# Recognition of a DUF4162 domain by an antibody Fv

The target is a DUF4162 domain-containing protein from Ktedonobacter sp.

Target sequence: MRSSSRWEVEAANPEQVCRLLAQVPILRSVTIEQGLVVIDAPHIRGRDLIHYLAQNNIWPESVRRGEEDLEHIFLRLTDKEAGL

Starting antibody, heavy and light variable domains: VH: EVQLVQSGAELKKPGESLKISCKASGYFLTREFIVWVRQMPGEGLEWMGSILVGTLKPRYSLSFEGRVTFSVDKSTTTAYLQWSSLKVSDSAIYYCAREGVPESDDDDDQPWGQGTLVTVSS VL: DIVMTQSPSSLSASVGDRVTITCRASQSVSSFFNWYQQKPGKAPKVLIYAADNLESGIPSRFSGSGSGSHFTLTISSLQPEDFATYYCQEIFNPRSETFGQGTKVEIK

Backbone model:
Amino acid sequence: MRSSSRWEVEAANPEQVCRLLAQVPILRSVTIEQGLVVIDAPHIRGRDLIHYLAQNNIWPESVRRGEEDLEHIFLRLTDKEAGL
Amino acid sequence: EVQLVQSGAELKKPGESLKISCKASGYFLTREFIVWVRQMPGEGLEWMGSILVGTLKPRYSLSFEGRVTFSVDKSTTTAYLQWSSLKVSDSAIYYCAREGVPESDDDDDQPWGQGTLVTVSS
Amino acid sequence: DIVMTQSPSSLSASVGDRVTITCRASQSVSSFFNWYQQKPGKAPKVLIYAADNLESGIPSRFSGSGSGSHFTLTISSLQPEDFATYYCQEIFNPRSETFGQGTKVEIK
Repeated sequence: MRSSSRWEVEAANPEQVCRLLAQVPILRSVTIEQGLVVIDAPHIRGRDLIHYLAQNNIWPESVRRGEEDLEHIFLRLTDKEAGL
Repeated sequence: EVQLVQSGAELKKPGESLKISCKASGYFLTREFIVWVRQMPGEGLEWMGSILVGTLKPRYSLSFEGRVTFSVDKSTTTAYLQWSSLKVSDSAIYYCAREGVPESDDDDDQPWGQGTLVTVSS
Repeated sequence: DIVMTQSPSSLSASVGDRVTITCRASQSVSSFFNWYQQKPGKAPKVLIYAADNLESGIPSRFSGSGSGSHFTLTISSLQPEDFATYYCQEIFNPRSETFGQGTKVEIK
């Protein structure tokens, strides 16, 4: 089972945050899901992400590590076949 | 198994233009960067900048902004580094590299090109 | 711009020795930091990414530590194939992503 690498950032301007973080090569993907900025970065700590955002004058409402269970991951991998 | 193969060595005169290439054996992912690094003879590594494949938006270090141009041709899976007017001080080895690619389980993954030697002399 | 200062600039060590290379950043770069190995005539390769994560295919005798402005690369038991130059790099500043000046490791 793969450890979650997901970070979720709640911010006033998610599009601005997404554009800023997309410039960082070690952040493997940065997207917006349901108004949250979602980052795939298995190798960084939340405080490192907060520090980078703060240095760029971004002060998020929250930063948390996302969790995915096996059922959720399975559904994503089979969405095409399951019609979800 | 993805490899970057760079174009061959170049011998140029000051003031000439040059475009060198960095070809991937596979395809580029939209979220990956192609990075350019200079290494002058006997010196260390110097980050020149990068280009985000998905947007084709380049970022240049302050030392290289306005002096070089990065581009990517997605149809040929090739990145390019260009000078409009070479100087003797541009004599160096130039590497390309991929960043932002998911870690491979295959030990044959080679995210750096082999380098292109550029010699500029009058 | 962020200045990356490596020490030592060169070192000689025997096979089996524990080797430590340090890198200091002129300002905090958090863990947005890599280590590279370059052998003569070859392209560099990543050893450690994000300060302390071992790259796939790199022997476990290599390790990285640190966060902020002080970073360490350790080779727990130096091998003959570890003769190379080692570079640190910050990837915190999107406009400068600066390399250190390098540390040459010679096997004696």

Every structure and binding effect below is computed, and none has been measured. Residues are numbered sequentially along each chain, with H: and L: marking the antibody's heavy and light chains.

## Light-chain CDR3, facing Pro25 and Tyr52

The first mutant carries two swaps in CDR-L3: asparagine in place of L:Pro94 and tyrosine in place of L:Glu97. It is predicted to improve binding by a large margin, and both swaps are carried forward in the new template. In the starting design, L:Pro94 makes only slight contact with the target's Gln23 and Tyr52, and L:Glu97 only grazes its Pro25. Now L:Asn94 hydrogen-bonds to Tyr52, while L:Tyr97 lies against Pro25. An aromatic ring probably suits a proline surface better than a charged carboxylate does. The whole pose also shifts, so the gain cannot be divided between the two swaps.

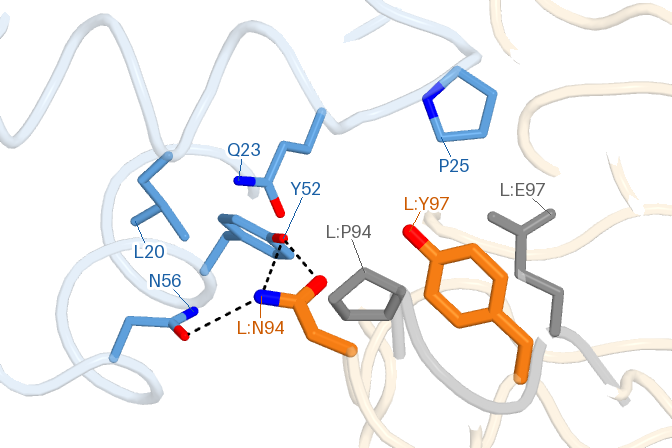
Asparagine in place of L:Pro94 and tyrosine in place of L:Glu97, with the old side chains gray, the new ones orange, and the target's Leu20, Gln23, Pro25, Tyr52 and Asn56 blue. Each close-up shows one of several predicted models, with close polar atoms joined by dashes; the description keeps to bonds found in a majority of the models.

## Light-chain CDR1, near Asp48

The next mutant has aspartate in place of H:Glu103, in CDR-H3, and asparagine in place of L:Ser31, in CDR-L1. Computed binding goes down sharply, and the template stays as it was. H:Glu103 has no lasting contact with the target, whereas L:Ser31 hydrogen-bonds to the target's Asp48. The model cannot place this mutant reliably, so its new contacts cannot be read. The larger asparagine may fit less well beside Asp48, but the paired swap leaves that open.

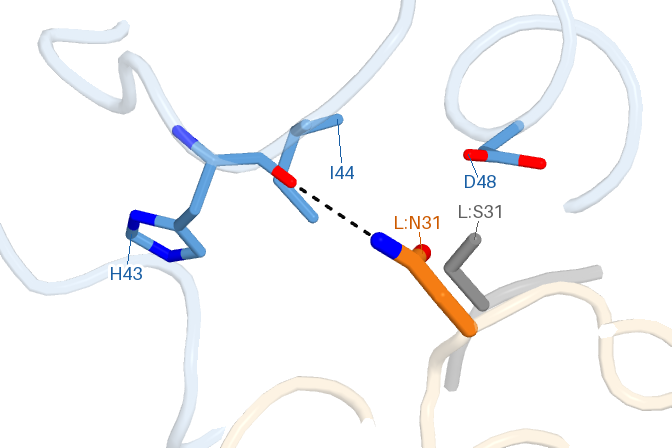
Asparagine in place of L:Ser31, shown with the target's His43, Ile44 and Asp48.

## Heavy-chain CDR2 and the end of CDR3

Here serine replaces H:Gly54 in CDR-H2, and asparagine replaces H:Gln110 at the far end of CDR-H3. The mutant ranks better than the template, and both swaps are kept. Neither position has a steady contact with the target, before or after. The visible change is at H:Arg31 in CDR-H1, whose side chain now hydrogen-bonds to the backbone of the target's Ala22 and Val24 and also rests against Ala22. Any influence of the swaps is therefore indirect, and the contacts do not show how it arises.

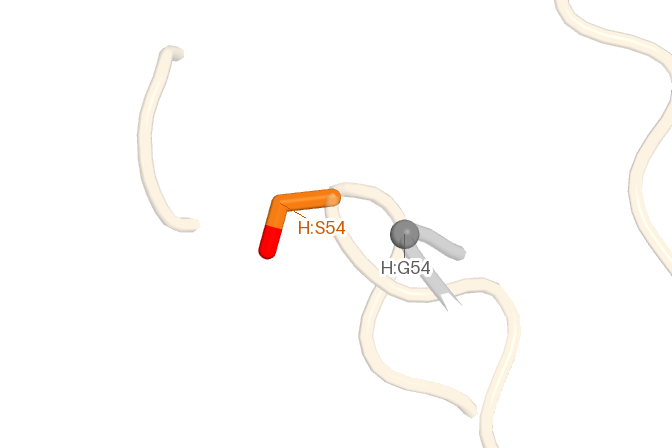
Serine in place of H:Gly54, with no target residue close enough to be drawn.

## Light-chain CDR1 and CDR3, along His51, Tyr52 and Gln55

Asparagine in place of L:Ser30, in CDR-L1, is now combined with tryptophan in place of L:Phe92, in CDR-L3. This mutant is a far poorer predicted binder, so the template is unchanged. Locally, little seems wrong. L:Asn30 keeps the serine's contact with Asp48 and its hydrogen bond to His51, and L:Trp92 still covers His51, Tyr52 and Gln55, even adding a hydrogen bond to Gln55. But the pose shifts, and H:Arg31 loses its contacts with Ala22 and Val24. The bulkier tryptophan may force that shift, making an extra local bond a poor bargain.

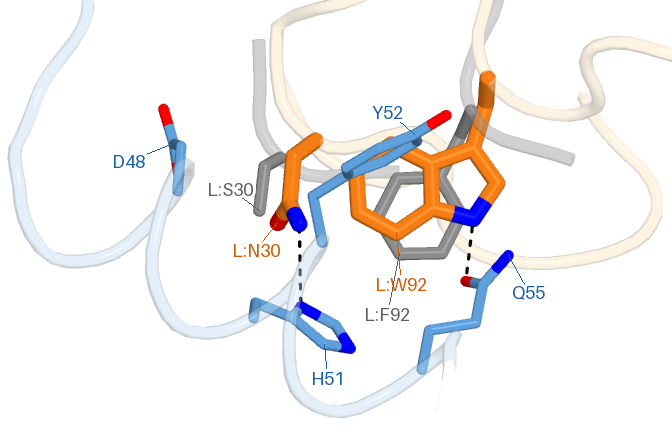
Tryptophan in place of L:Phe92 and asparagine in place of L:Ser30, near the target's Asp48, His51, Tyr52 and Gln55.

In the following mutant, histidine takes the place of L:Asn34 in CDR-L1, and glycine the place of L:Tyr97 in CDR-L3. By the model, it is much less likely to bind, and neither swap is kept. Position 34 touches the target's Ile26 only lightly with either residue. At position 97 the contact with Pro25 disappears, as expected when an aromatic side chain is removed altogether. H:Arg59 also loses its hydrogen bond to the backbone of Gln23, and a new bond from L:Ser31 to Arg45 does not make up for these losses.

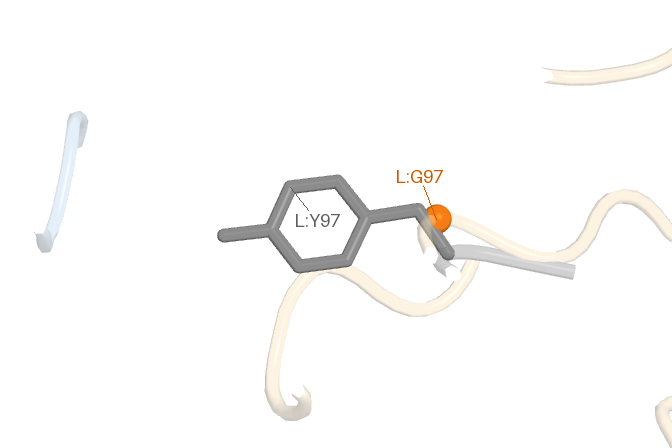
Glycine in place of L:Tyr97, with the old binder laid onto the new pose and no target residue close enough to be drawn.

## The central loop, Pro25 to Arg28

Two swaps now meet at the target's central loop: serine in place of H:Glu99, in CDR-H3, and asparagine in place of L:Ile91, in CDR-L3. Predicted binding is strongly impaired, and the template stands. H:Glu99 rests against Pro25, a contact that serine reduces to a light touch. L:Ile91 lies on Ile26, but its asparagine replacement sits against Pro25 instead. Losing a greasy side chain opposite Ile26 is a plausible cost, though H:Arg31 also gives up its contacts with Ala22 and Val24.

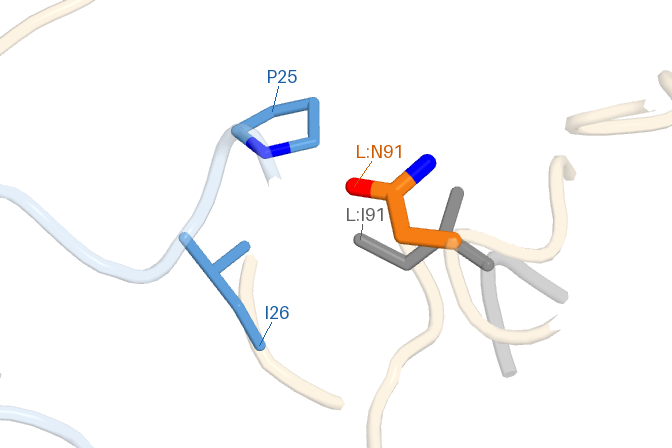
Asparagine in place of L:Ile91, beside the target's Pro25 and Ile26.

The next mutant places tyrosine at H:Phe33, in CDR-H1, and alanine at H:Val101, in CDR-H3. It ranks worse, plainly but not drastically, and the template is retained. H:Phe33 lies against Gln23 and Pro25; the tyrosine keeps Gln23 and gains a hydrogen bond to its backbone, but loses Pro25. H:Val101 covers Ile26 and Arg28, and alanine reaches neither, probably because its side chain is too small. New contacts with Gln23 from H:Ser50 and H:Leu52 do not rescue the prediction.

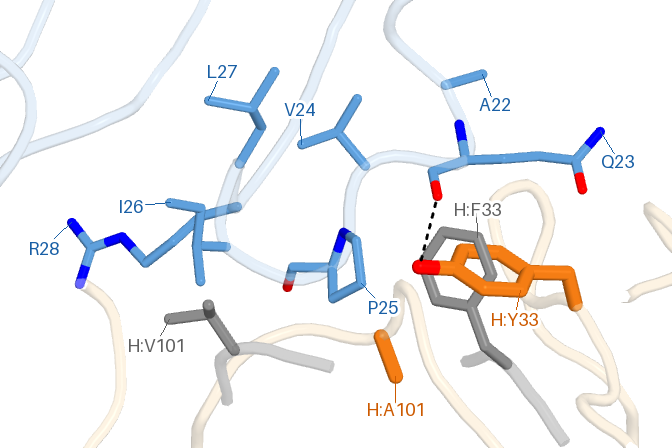
Tyrosine in place of H:Phe33 and alanine in place of H:Val101, with the target's Ala22, Gln23, Val24, Pro25, Ile26, Leu27 and Arg28.

## Heavy-chain CDR3 and light-chain CDR1

Tyrosine now replaces H:Gly100 in CDR-H3, together with threonine in place of L:Ser30 in CDR-L1. Computed binding goes down by a large margin, and the template remains. Position 100 only skims Pro25, even with the bulky tyrosine. L:Thr30 stays against Asp48 and His51 but loses the serine's hydrogen bond to His51. Nearby, H:Val101 comes off Ile26, perhaps because the large new neighbor disturbs the loop.

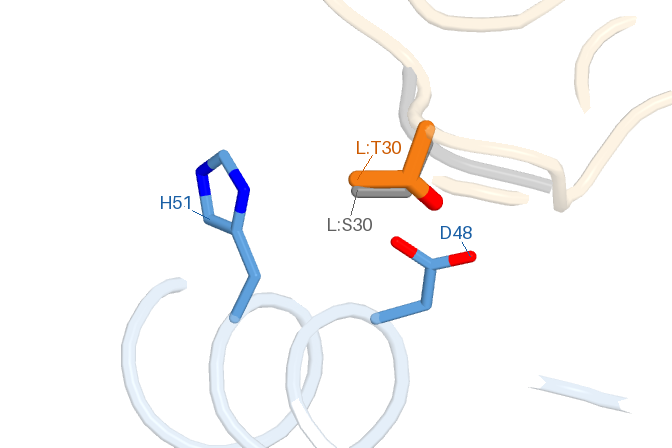
Threonine in place of L:Ser30, with the old binder laid onto the new pose, near the target's Asp48 and His51.

The same two positions change again, this time to serine in place of H:Gly100 and aspartate in place of L:Ser30. The mutant is again a far poorer predicted binder, and the swaps are dropped. No trustworthy placement emerges, so there are no new contacts to compare. One likely problem is charge, since the new aspartate would sit where serine touches the target's own Asp48.

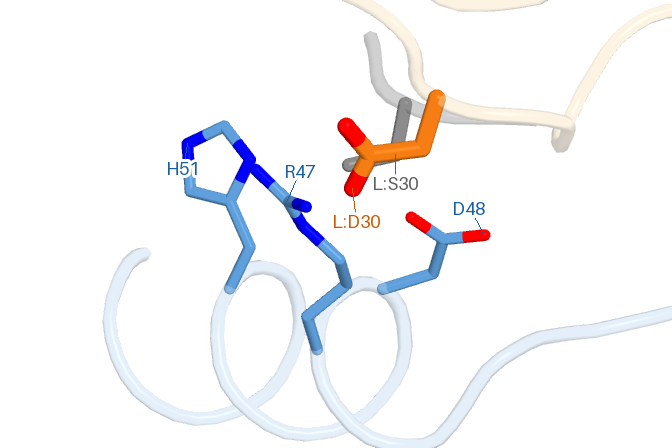
Aspartate in place of L:Ser30, near the target's Arg47, Asp48 and His51.

## Gln23, Pro25 and the neighboring helix

In this mutant, proline stands in place of H:Arg59, in CDR-H2, and glutamine in place of L:Tyr97, in CDR-L3. Predicted binding is severely impaired, and the template is unchanged. H:Arg59 hydrogen-bonds to both the backbone and the side chain of Gln23, while L:Tyr97 covers Pro25. The mutant's pose is too uncertain to interpret, but proline's side chain cannot form the hydrogen bonds that arginine's does.

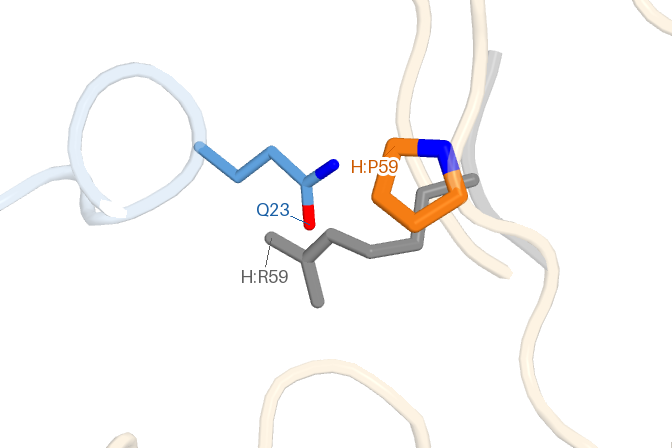
Proline in place of H:Arg59, laid onto the earlier design's pose, beside the target's Gln23.

Next come arginine in place of L:Ser28, in CDR-L1, and aspartate in place of L:Tyr97. This pair ranks far worse, and neither swap is carried forward. L:Ser28 has only a faint contact with His51, whereas L:Tyr97 is a settled partner of Pro25. Again the model offers no dependable pose. Replacing an aromatic ring with a charged group against proline is a reasonable suspect, but not an isolated one.

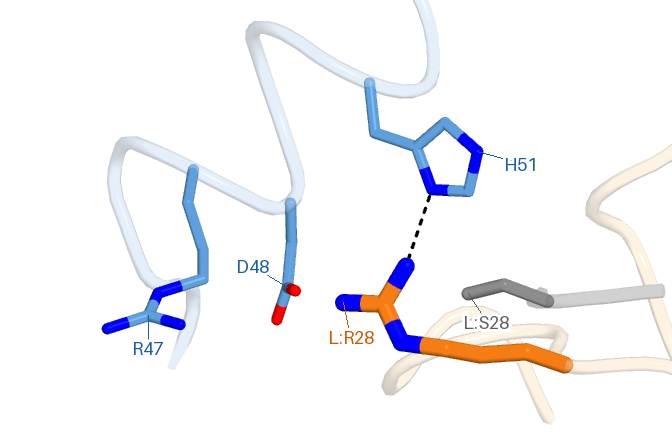
Arginine in place of L:Ser28, near the target's Arg47, Asp48 and His51.

The following mutant has asparagine in place of H:Ser104, in CDR-H3, and lysine in place of L:Asn94, in CDR-L3. Predicted binding is essentially unchanged, and the template is kept. H:Ser104 has no steady contact in either form. L:Asn94 hydrogen-bonds to Tyr52 and Asn56; lysine gives up both bonds for light touches on Leu20, Gln23, Tyr52 and Asn56. L:Phe32 also loses Ile44. The contacts alone would suggest a loss, and they do not explain why none is predicted.

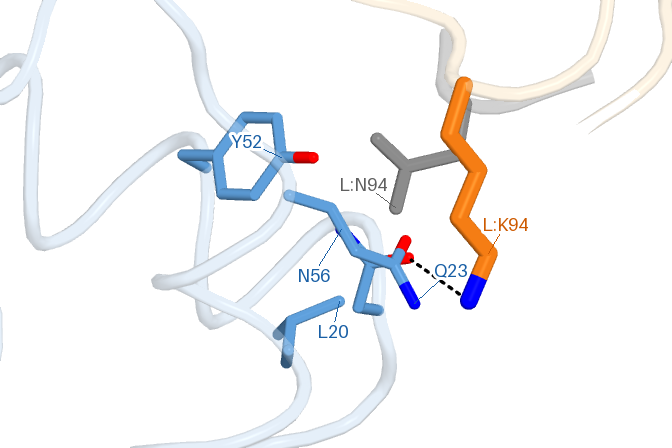
Lysine in place of L:Asn94, with the target's Leu20, Gln23, Tyr52 and Asn56.

## Heavy-chain CDR1 and CDR3

Arginine in place of H:Leu29, in CDR-H1, is paired with threonine in place of H:Asp109, late in CDR-H3. The mutant is more likely to bind, by the model, and both swaps enter the template. Neither residue steadily touches the target in either form, and the only listed change is a loss, as H:Arg31 no longer rests against Ala22. The contacts leave this improvement unexplained.

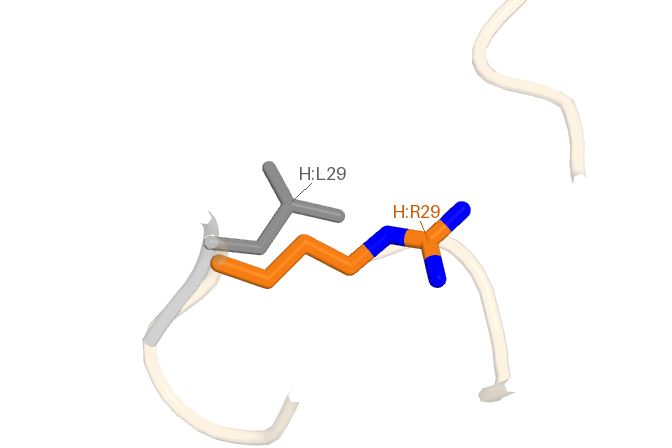
Arginine in place of H:Leu29, with no target residue close enough to be drawn.

Attention returns to the middle of CDR-H3, with arginine in place of H:Glu99 and threonine in place of H:Val101. Computed binding goes down plainly, and the template holds. The arginine only brushes Pro25, where glutamate rests firmly. Threonine keeps Arg28 but loses Ile26, as well as the backbone-to-backbone hydrogen bond that H:Val101 makes with Pro25. Threonine's greater polarity may suit Ile26 less well. On the light chain, L:Tyr97 also parts from Pro25.

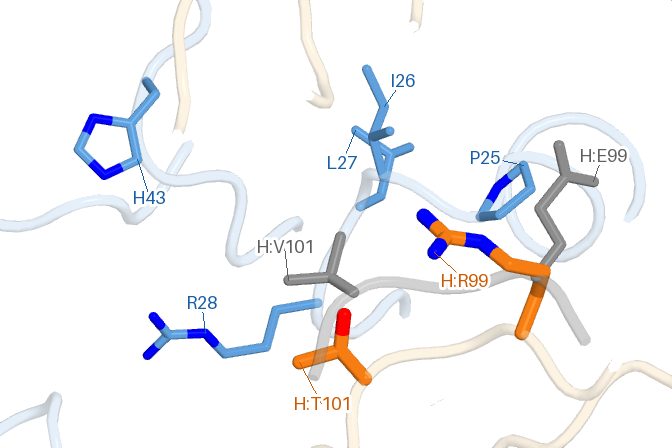
Threonine in place of H:Val101 and arginine in place of H:Glu99, with the target's Pro25, Ile26, Leu27, Arg28 and His43.

## The heavy-chain arginines

Phenylalanine now replaces H:Arg31, in CDR-H1, and threonine replaces H:Arg59, in CDR-H2. The mutant is a much poorer predicted binder, and the template stays. The side chain of H:Arg31 hydrogen-bonds to the backbone of Leu21, Ala22, Val24 and Leu27; phenylalanine instead lies against Cys18, Arg19 and Ala22. H:Thr59 has no steady contact, so the bonds to Gln23 go too. The pose shifts, and H:Phe33 leaves Pro25. Neither replacement side chain can match arginine's reach and hydrogen-bonding capacity, which probably matters here.

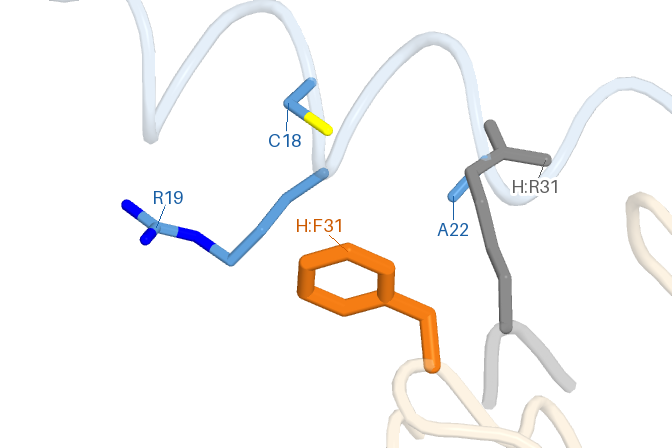
Phenylalanine in place of H:Arg31, with the old binder laid onto the new pose, near the target's Cys18, Arg19 and Ala22.

The best design is therefore the last template. It carries L:Asn94, L:Tyr97, H:Ser54, H:Asn110, H:Arg29 and H:Thr109, and is predicted to bind far better than the starting antibody.

Final design: VH: EVQLVQSGAELKKPGESLKISCKASGYFRTREFIVWVRQMPGEGLEWMGSILVSTLKPRYSLSFEGRVTFSVDKSTTTAYLQWSSLKVSDSAIYYCAREGVPESDDDDTNPWGQGTLVTVSS VL: DIVMTQSPSSLSASVGDRVTITCRASQSVSSFFNWYQQKPGKAPKVLIYAADNLESGIPSRFSGSGSGSHFTLTISSLQPEDFATYYCQEIFNNRSYTFGQGTKVEIK

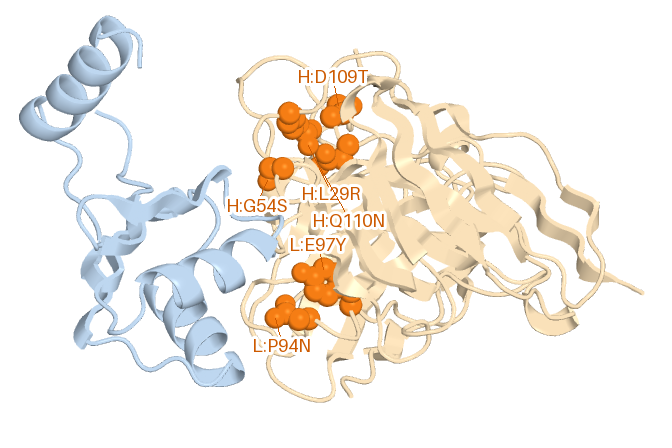
The whole final complex, with the target pale blue, the binder pale orange, and the side chains that differ from the start shown as orange spheres.

## What this target wants from a binder

The predictions favor a binder that encloses the target's loop from Val24 to Arg28 and also holds the helix carrying Asp48, His51, Tyr52 and Gln55. Because swaps always come in pairs, each lesson about a single position is provisional.

Against Pro25, an aromatic residue at L:97 looks best: tyrosine arrives with a large gain, and glycine, glutamine and aspartate all appear in much poorer mutants. H:Phe33 and H:Glu99 support the same surface. Ile26 favors greasy partners, L:Ile91 and H:Val101, with the valine also reaching Arg28. Gln23 and the nearby backbone favor long, hydrogen-bonding side chains, supplied by H:Arg59 and H:Arg31.

On the helix side, small serines at L:30 and L:31 suit Asp48 and His51, and L:Phe92 already covers its neighbors without tryptophan's extra bulk. Position L:94 is more forgiving, since asparagine and lysine are predicted to perform alike.

It seems wise to avoid trimming or charging the Pro25 contact, placing a negative charge beside Asp48, or giving up the arginines. New local contacts deserve caution, because several mutants gain them and still rank worse. Finally, swaps far from the target can accompany predicted gains, even when the contacts cannot say why.